# A minibinder against an Acinetobacter MarR family regulator

The target was a MarR family transcriptional regulator from Acinetobacter, or possibly one domain of it: MDTSLKFRSVILKFSRMLSDEINTLLLEHQLNYSLWQVLHYIQQHQPCTSTEIAEYLNISRPSIAKRIQPLLKLQAVSQHSEADRRVRILRLTDSGQQLVIHCMHKIDQLEQELLEQSSDTDIQLSIKLIHQLTQQLQHKKSGVHHEH

The starting binder was an 80-residue minibinder: SEDSKAKRMLRWIYRIIMIAMELMEYAEKRGNPRALRDIREAALEVLKDYEERVKKLKDPEIRSALKAFIAKMQDRVKKQ

Predicted complex (target, then binder):
């Protein structure tokens, strides 16, 4: 086996390269992968709060605030405060809904092209493994003081 | 194989069209006919792109089956 092919190295390199490809696709919409992650979460879970997005993406509150500002400026999302609370409720705007469909289609086409030469078995096994590893890391965060 | 590619394409089409239909339902509940129309147009553009991609497939049986599926999705989007 080639000693340069460590699981960690392969996954991290692919993840960076995929993000770079997605950034290129999204540039014409004044988006990048980081902003897309927020927009896509809102599509899936709206109405939602900035706190919920920050937890999902595993980033700080200042970091999520920085990502939401460009989306507000693009008019892709709207933000409302509840009358009795300082909670910011986020939803897609009309243009945000169209943007999500367009961007998702471009990202889906990239993924289809990348997977064109791969078998369904390899694809399904890879997804299952990576998903299981992601869940293990998530459980470590939620139950770290209970693990023995 | 083109059969394996066709099954993946079918999954991708179904996923994005169901998302679009969910967003159209949301616009309808809000009483926003302009948003409903705009989302429908975006979904139909996606389906048109897949129609063009399907034309490039070599297997006529696979091509015909995907064309029929896309037509079905177009009808559902238009009727939403």
């Amino acid at each position: 086996m080639d000693t340069s092919l460590k699981f960690r190295s392969v996954i991290l390199k692919f993840s960076r390269m995929l993000s770079d490809e997605i950034n290129t696709l999204l540039l014409e919409h004044q988006l990048n992968y980081s902003l897309w992650q927020v927009l896509h979460y809102i599509q899936q879970h709206q109405p939602c709060t900035s706190t919920e997005i920050a937890e999902y993406l595993n980033i700080s509150r200042p970091s999520i605030a920085k990502r939401i500002q460009p989306l507000l400026k693009l008019q892709a999302v709207s933000q409302h405060s509840e009358a009795d609370r300082r909670v910011r409720i986020l939803r897609l705007t009309d243009s945000g809904q169209q943007l999500v469909i367009h961007c998702m289609h471009k990202i889906d086409q990239l993924e289809q092209e990348l997977l064109e030469q791969s078998s369904d078995t390899d694809i399904q096994l890879s997804i299952k493994l990576i998903h299981q590893l992601t869940q293990q890391l998530q459980h470590k965060k939620s139950g770290v003081h209970h693990e023995h | 194989s083109e059969d394996s590619k066709a099954k993946r394409m079918l999954r991708w089409i179904y996923r994005i069209i169901m998302i679009a239909m969910e967003l159209m339902e949301y616009a309808e509940k809000r009483g926003n006919p302009r948003a409903l129309r705009d989302i429908r147009e975006a979904a139909l553009e996606v389906l048109k792109d897949y129609e063009e991609r399907v034309k490039k497939l070599k297997d006529p049986e696979i091509r015909s089956a995907l064309k029929a599926f896309i037509a079905k999705m177009q009808d559902r989007v238009k009727k939403q």

The site was mostly a helical stretch of the target from D94 to I123, with H40 and Q43 alongside. Its nonpolar I101 and M104 lay among glutamines, histidines and acidic residues. The binder met it with helix 1, helix 2 and the loop between them.

All structures and binding outcomes here were computed, and none was measured. Each design made one change to the parent, meaning the best design up to that point.

## 1. I19V

The I19V change seemed to do nothing to predicted binding. I19, on the binder's helix 1, rested against the target's Q43 and M104, and valine reached both as well. Valine is one carbon smaller but equally branched and nonpolar, which probably let it cover much the same surface. The parent kept I19.

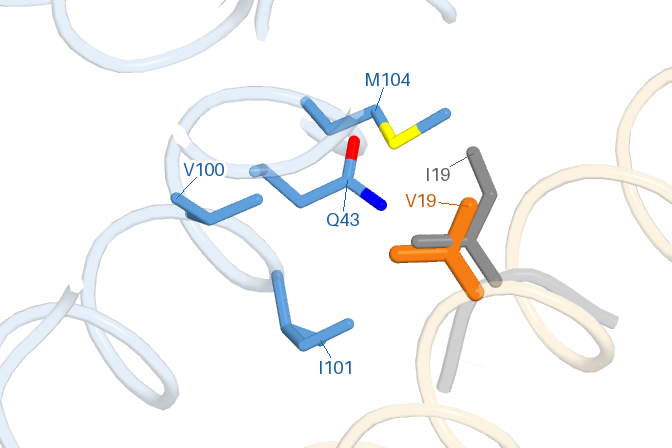
The I19V change beside target Q43, V100, I101 and M104, with the old side chain in gray, the new one in orange and target residues in blue. Here and below, any dashes link polar atoms that lie close in one sampled model; the text goes by what most predictions agree on, which may be fewer bonds.

## 2. Y26F

Variant Y26F, modelled against the target, showed a loss in affinity. Y26 on helix 1 had only grazed the target's R91 and Q97, and with phenylalanine the complex could not be modelled reliably. The lost hydroxyl may have suited this polar edge, but such light contact did not explain the result. Y26 stayed.

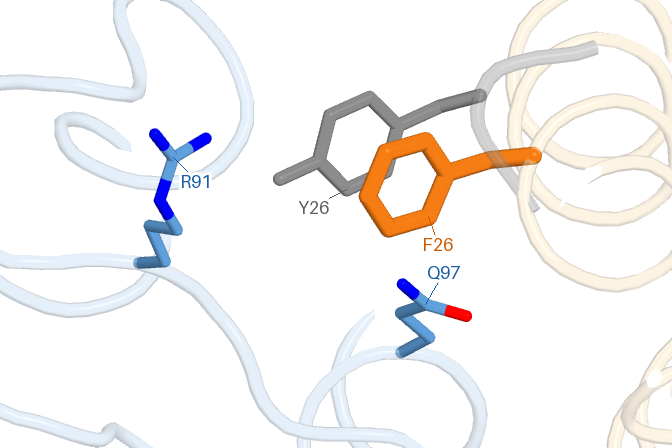
The Y26F change with target R91 and Q97.

## 3. I19N

I19N, compared with the parent, was predicted to reduce affinity sharply. Isoleucine had lain against the target's Q43 and M104, whereas the asparagine variant had no dependable placement. Since valine had been tolerated, the likely trouble was polarity: a short amide offers little to a methionine and is costly to bury without hydrogen-bond partners. The change was dropped.

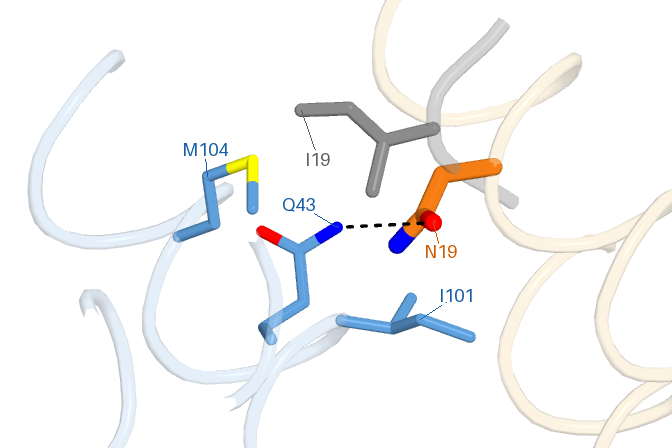
The I19N change with target Q43, I101 and M104.

## 4. R15Q

What R15Q did to predicted binding was weaken it greatly. R15 on helix 1 had lain along the target's M104 and formed a salt bridge with D108. Glutamine is shorter and neutral, so it could not supply that charge pairing, which may be why no trustworthy complex emerged. The parent retained R15.

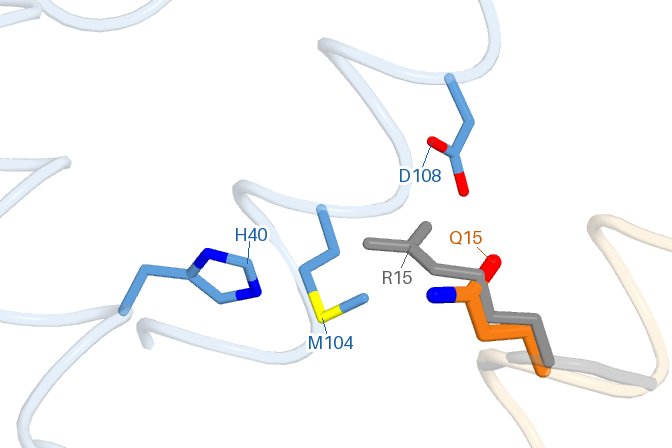
The R15Q change with target H40, M104 and D108.

## 5. A20M

When A20M was put into the binder, computed affinity fell steeply. A20 on helix 1 had just brushed the target's I101, and the variant's position on the target was uncertain. Methionine could in principle add nonpolar contact, but the result suggested there was too little room for it, either at the interface or between the binder's helices. Alanine was kept.

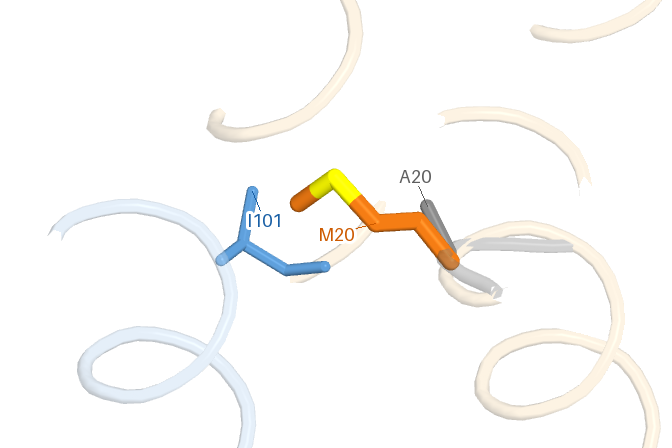
The A20M variant laid onto the parent's pose, with target I101.

## 6. V46E

V46E on the target was a probable impairment in the model, and a large one. V46 on helix 2 had sat against the target's H105, and the glutamate variant gave no convincing bound structure. A compact nonpolar side chain can lie closely against a histidine ring, while a longer, polar one would probably be crowded and poorly hydrated there. V46 remained.

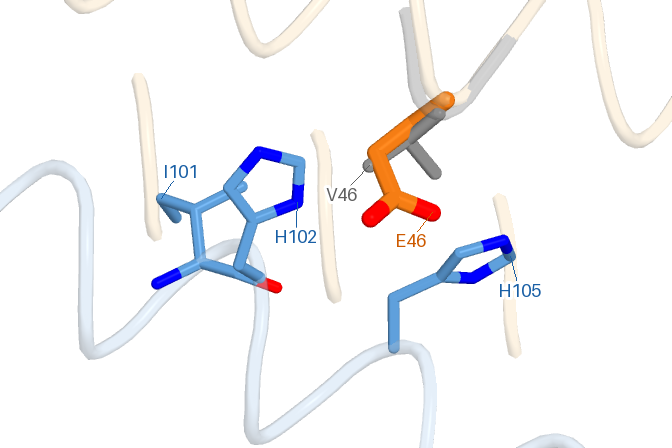
The V46E variant laid onto the parent's pose, with target I101, H102 and H105.

## 7. K5D

The K5D change seemed to hurt predicted binding. K5, near the start of helix 1, had touched the target's E116, and with aspartate the binding mode became unclear. The change put a negative charge near an acidic end of the site, so repulsion was a plausible cause. It was not carried forward.

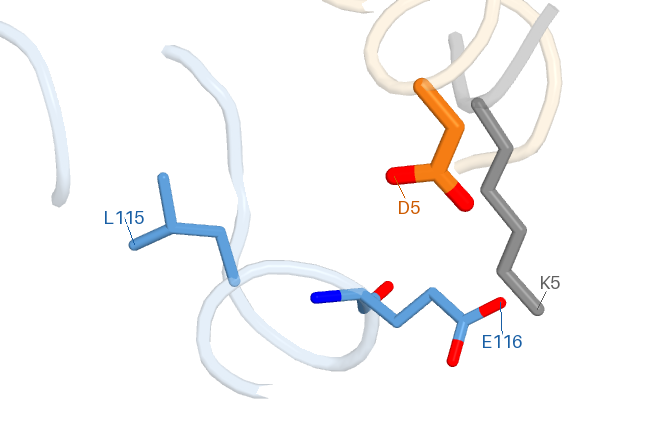
The K5D change with target L115 and E116.

## 8. D49T

Variant D49T showed a predicted loss in affinity. D49 on helix 2 had both touched and hydrogen-bonded to the target's H105, while the threonine variant could not be placed with confidence. Threonine can also form hydrogen bonds, but it probably failed to present an acceptor where aspartate had. The parent kept D49.

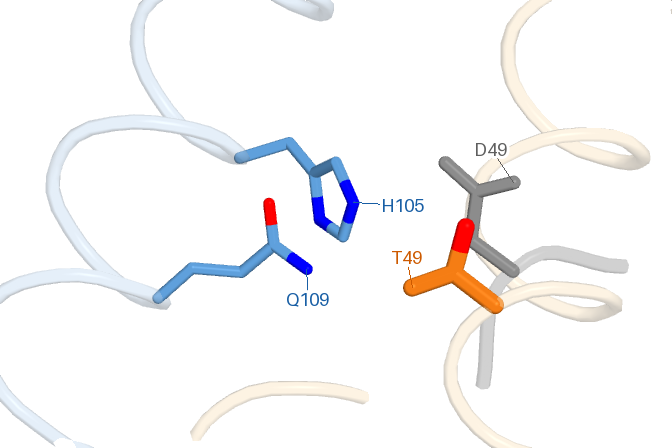
The D49T change with target H105 and Q109.

## 9. A35N

A35N, compared with the parent, was predicted to enhance affinity. A35, near the start of helix 2, had simply rested against the target's D94. Asparagine kept that contact and added hydrogen bonds to D94 and Q97. An amide can both donate and accept, which appeared to suit this patch of acid and glutamine. Elsewhere, the binder's R53 lost its hydrogen bond to target Q112. This design became the parent.

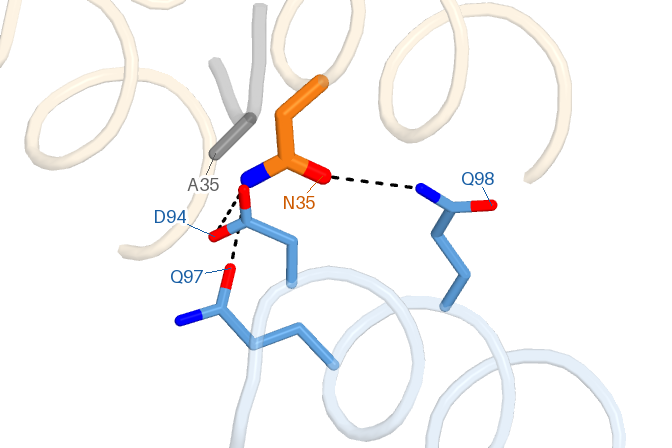
The A35N change with target D94, Q97 and Q98.

## 10. D38K

What D38K did to predicted binding was strengthen it considerably. On helix 2, aspartate and lysine both lay against the target's Q98, and farther along the binder's R53 regained its hydrogen bond to target Q112. The local contact alone did not explain so large a gain. A positive charge in place of a negative one may have better suited the neighbourhood of the target's D94, although no salt bridge appeared at K38. The new parent carried A35N/D38K.

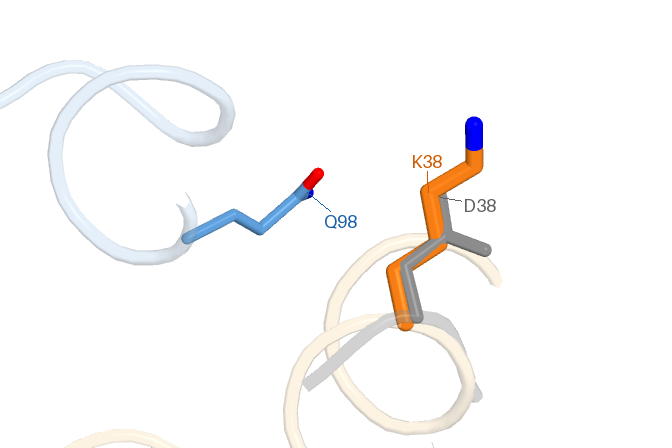
The D38K change with target Q98.

## 11. R15L

When R15L was put into the binder, modelled affinity dropped heavily. Leucine might have replaced the arginine's nonpolar contact with target M104, but not its salt bridge to D108, and the prediction did not settle on a credible complex. With both a polar and a nonpolar neutral replacement faring badly, arginine's charge and reach looked important. R15 stayed.

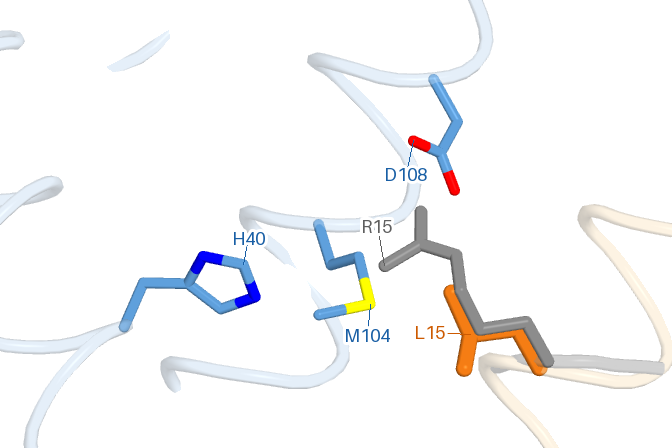
The R15L change with target H40, M104 and D108.

## 12. D49E

D49E on the target was a probable major impairment by the computation. Glutamate kept the hydrogen bond to the target's H105 and also leaned against that residue, while the binder's I39 picked up contact with target Q97. Nothing in these contacts accounted for the loss. Taken with D49T, the result hinted that aspartate's exact length and shape mattered, and that its charge was not enough. The change was discarded.

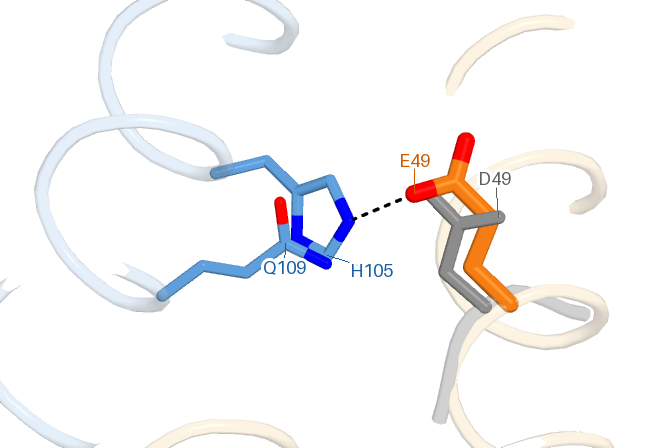
The D49E change with target H105 and Q109.

## 13. Y50F

The Y50F change seemed to hurt predicted binding badly. Y50 on helix 2 had touched the target's H105 and Q112 and hydrogen-bonded to Q112. Phenylalanine, lacking the hydroxyl, kept only H105. The binder's R53 also lost its bond to Q112, and new contacts from binder A20 to target I101 and binder I39 to target Q97 did not compensate. The polar tip of the ring probably suited this glutamine-rich edge. Y50 was retained.

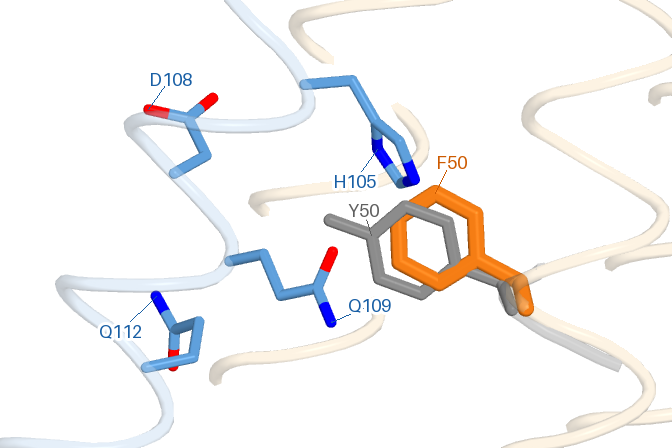
The Y50F change with target H105, D108, Q109 and Q112.

## 14. N35D

Variant N35D showed a large loss in computed affinity. In the parent, N35 hydrogen-bonded to the target's D94, Q97 and Q98, but the aspartate variant had no reliable bound model. Aspartate has nearly the same shape, yet it lacks the amide's donor group and would bring a negative charge up to D94. Either difference could explain why a position that had accepted alanine and favoured asparagine fared so poorly. N35 stayed.

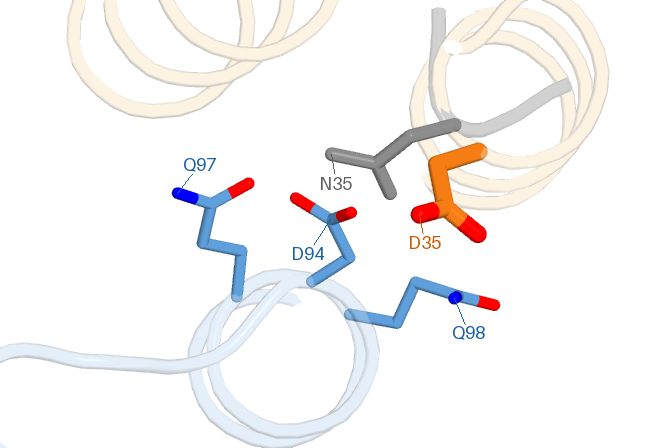
The N35D change with target D94, Q97 and Q98.

## 15. I19Y

I19Y, compared with the parent, was predicted to enhance affinity. Tyrosine kept the contact with the target's Q43 and traded M104 for I101. Its ring probably supplied the nonpolar surface that valine had preserved and asparagine had lacked, with greater reach.

The interface shifted elsewhere too. The binder's M9 met target Q112, and its I39 met target Q97 and Q98. Binder K5 lost its close contact with target E116, binder L23 left target I101, and binder Y50 lost its hydrogen bond to target Q112. That bond was therefore apparently dispensable here, which made it an incomplete explanation for Y50F. The parent now carried I19Y/A35N/D38K.

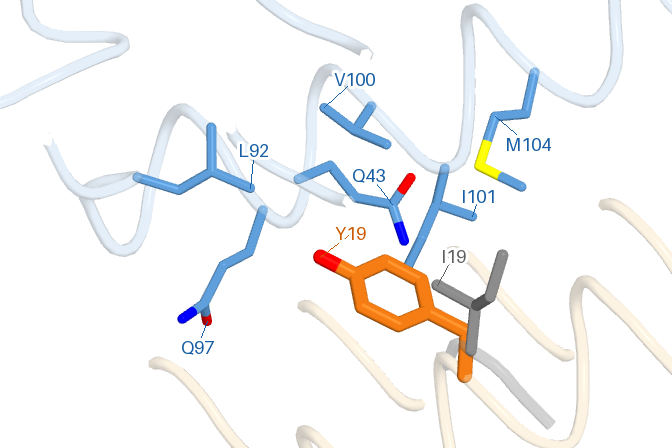
The I19Y change with target Q43, L92, Q97, V100, I101 and M104.

## 16. V46Q

What V46Q did to predicted binding was weaken it severely. Valine had again been seated against the target's H105, and glutamine left the complex poorly defined. Because this neutral residue fared badly just as glutamate had, the shared length or polarity was a likelier cause than charge alone. The parent kept V46.

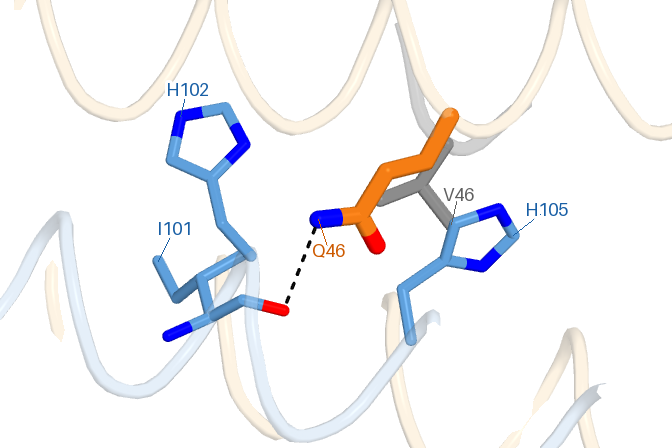
The V46Q change with target I101, H102 and H105.

## The best design

The best design overall was I19Y/A35N/D38K, with a confidently modelled interface and predicted binding far better than that of the start.

Its sequence was: SEDSKAKRMLRWIYRIIMYAMELMEYAEKRGNPRNLRKIREAALEVLKDYEERVKKLKDPEIRSALKAFIAKMQDRVKKQ

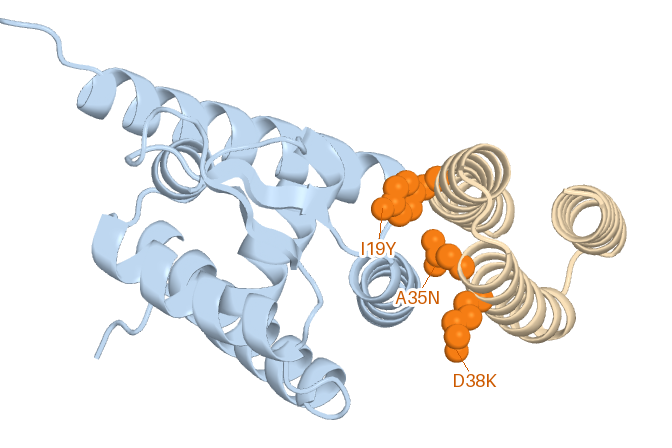
The whole final complex, with the target in pale blue, the binder in pale orange and the side chains changed by I19Y/A35N/D38K as orange spheres.

## What this target wants from a binder

At the centre of the site, the predictions favoured nonpolar surface of the right size. The binder's Y19 lay against target Q43 and I101, and it did better than isoleucine, which valine had matched. A small A20 near target I101 and a compact V46 against target H105 were preferred to the longer replacements tried. The binder's W12, I16, I39 and A42 also lined the interface but were never varied.

Around that centre, the predictions favoured specific polar partners: an amide at binder position 35 for target D94, Q97 and Q98, arginine at 15 for target D108, and aspartate at 49 for target H105. Lysine was preferred to aspartate at binder position 38, beside target Q98, and at 5, which formed a salt bridge with target E116 in the final model. Tyrosine was preferred to phenylalanine at binder positions 26 and 50, for reasons the contacts did not settle.

The predictions argued against acids at binder positions 5, 35 and 38, neutral replacements for R15, a short polar residue at 19, bulk at 20 and long polar side chains at 46. Even conservative changes called for caution, since D49E, Y50F and N35D each brought a large predicted loss.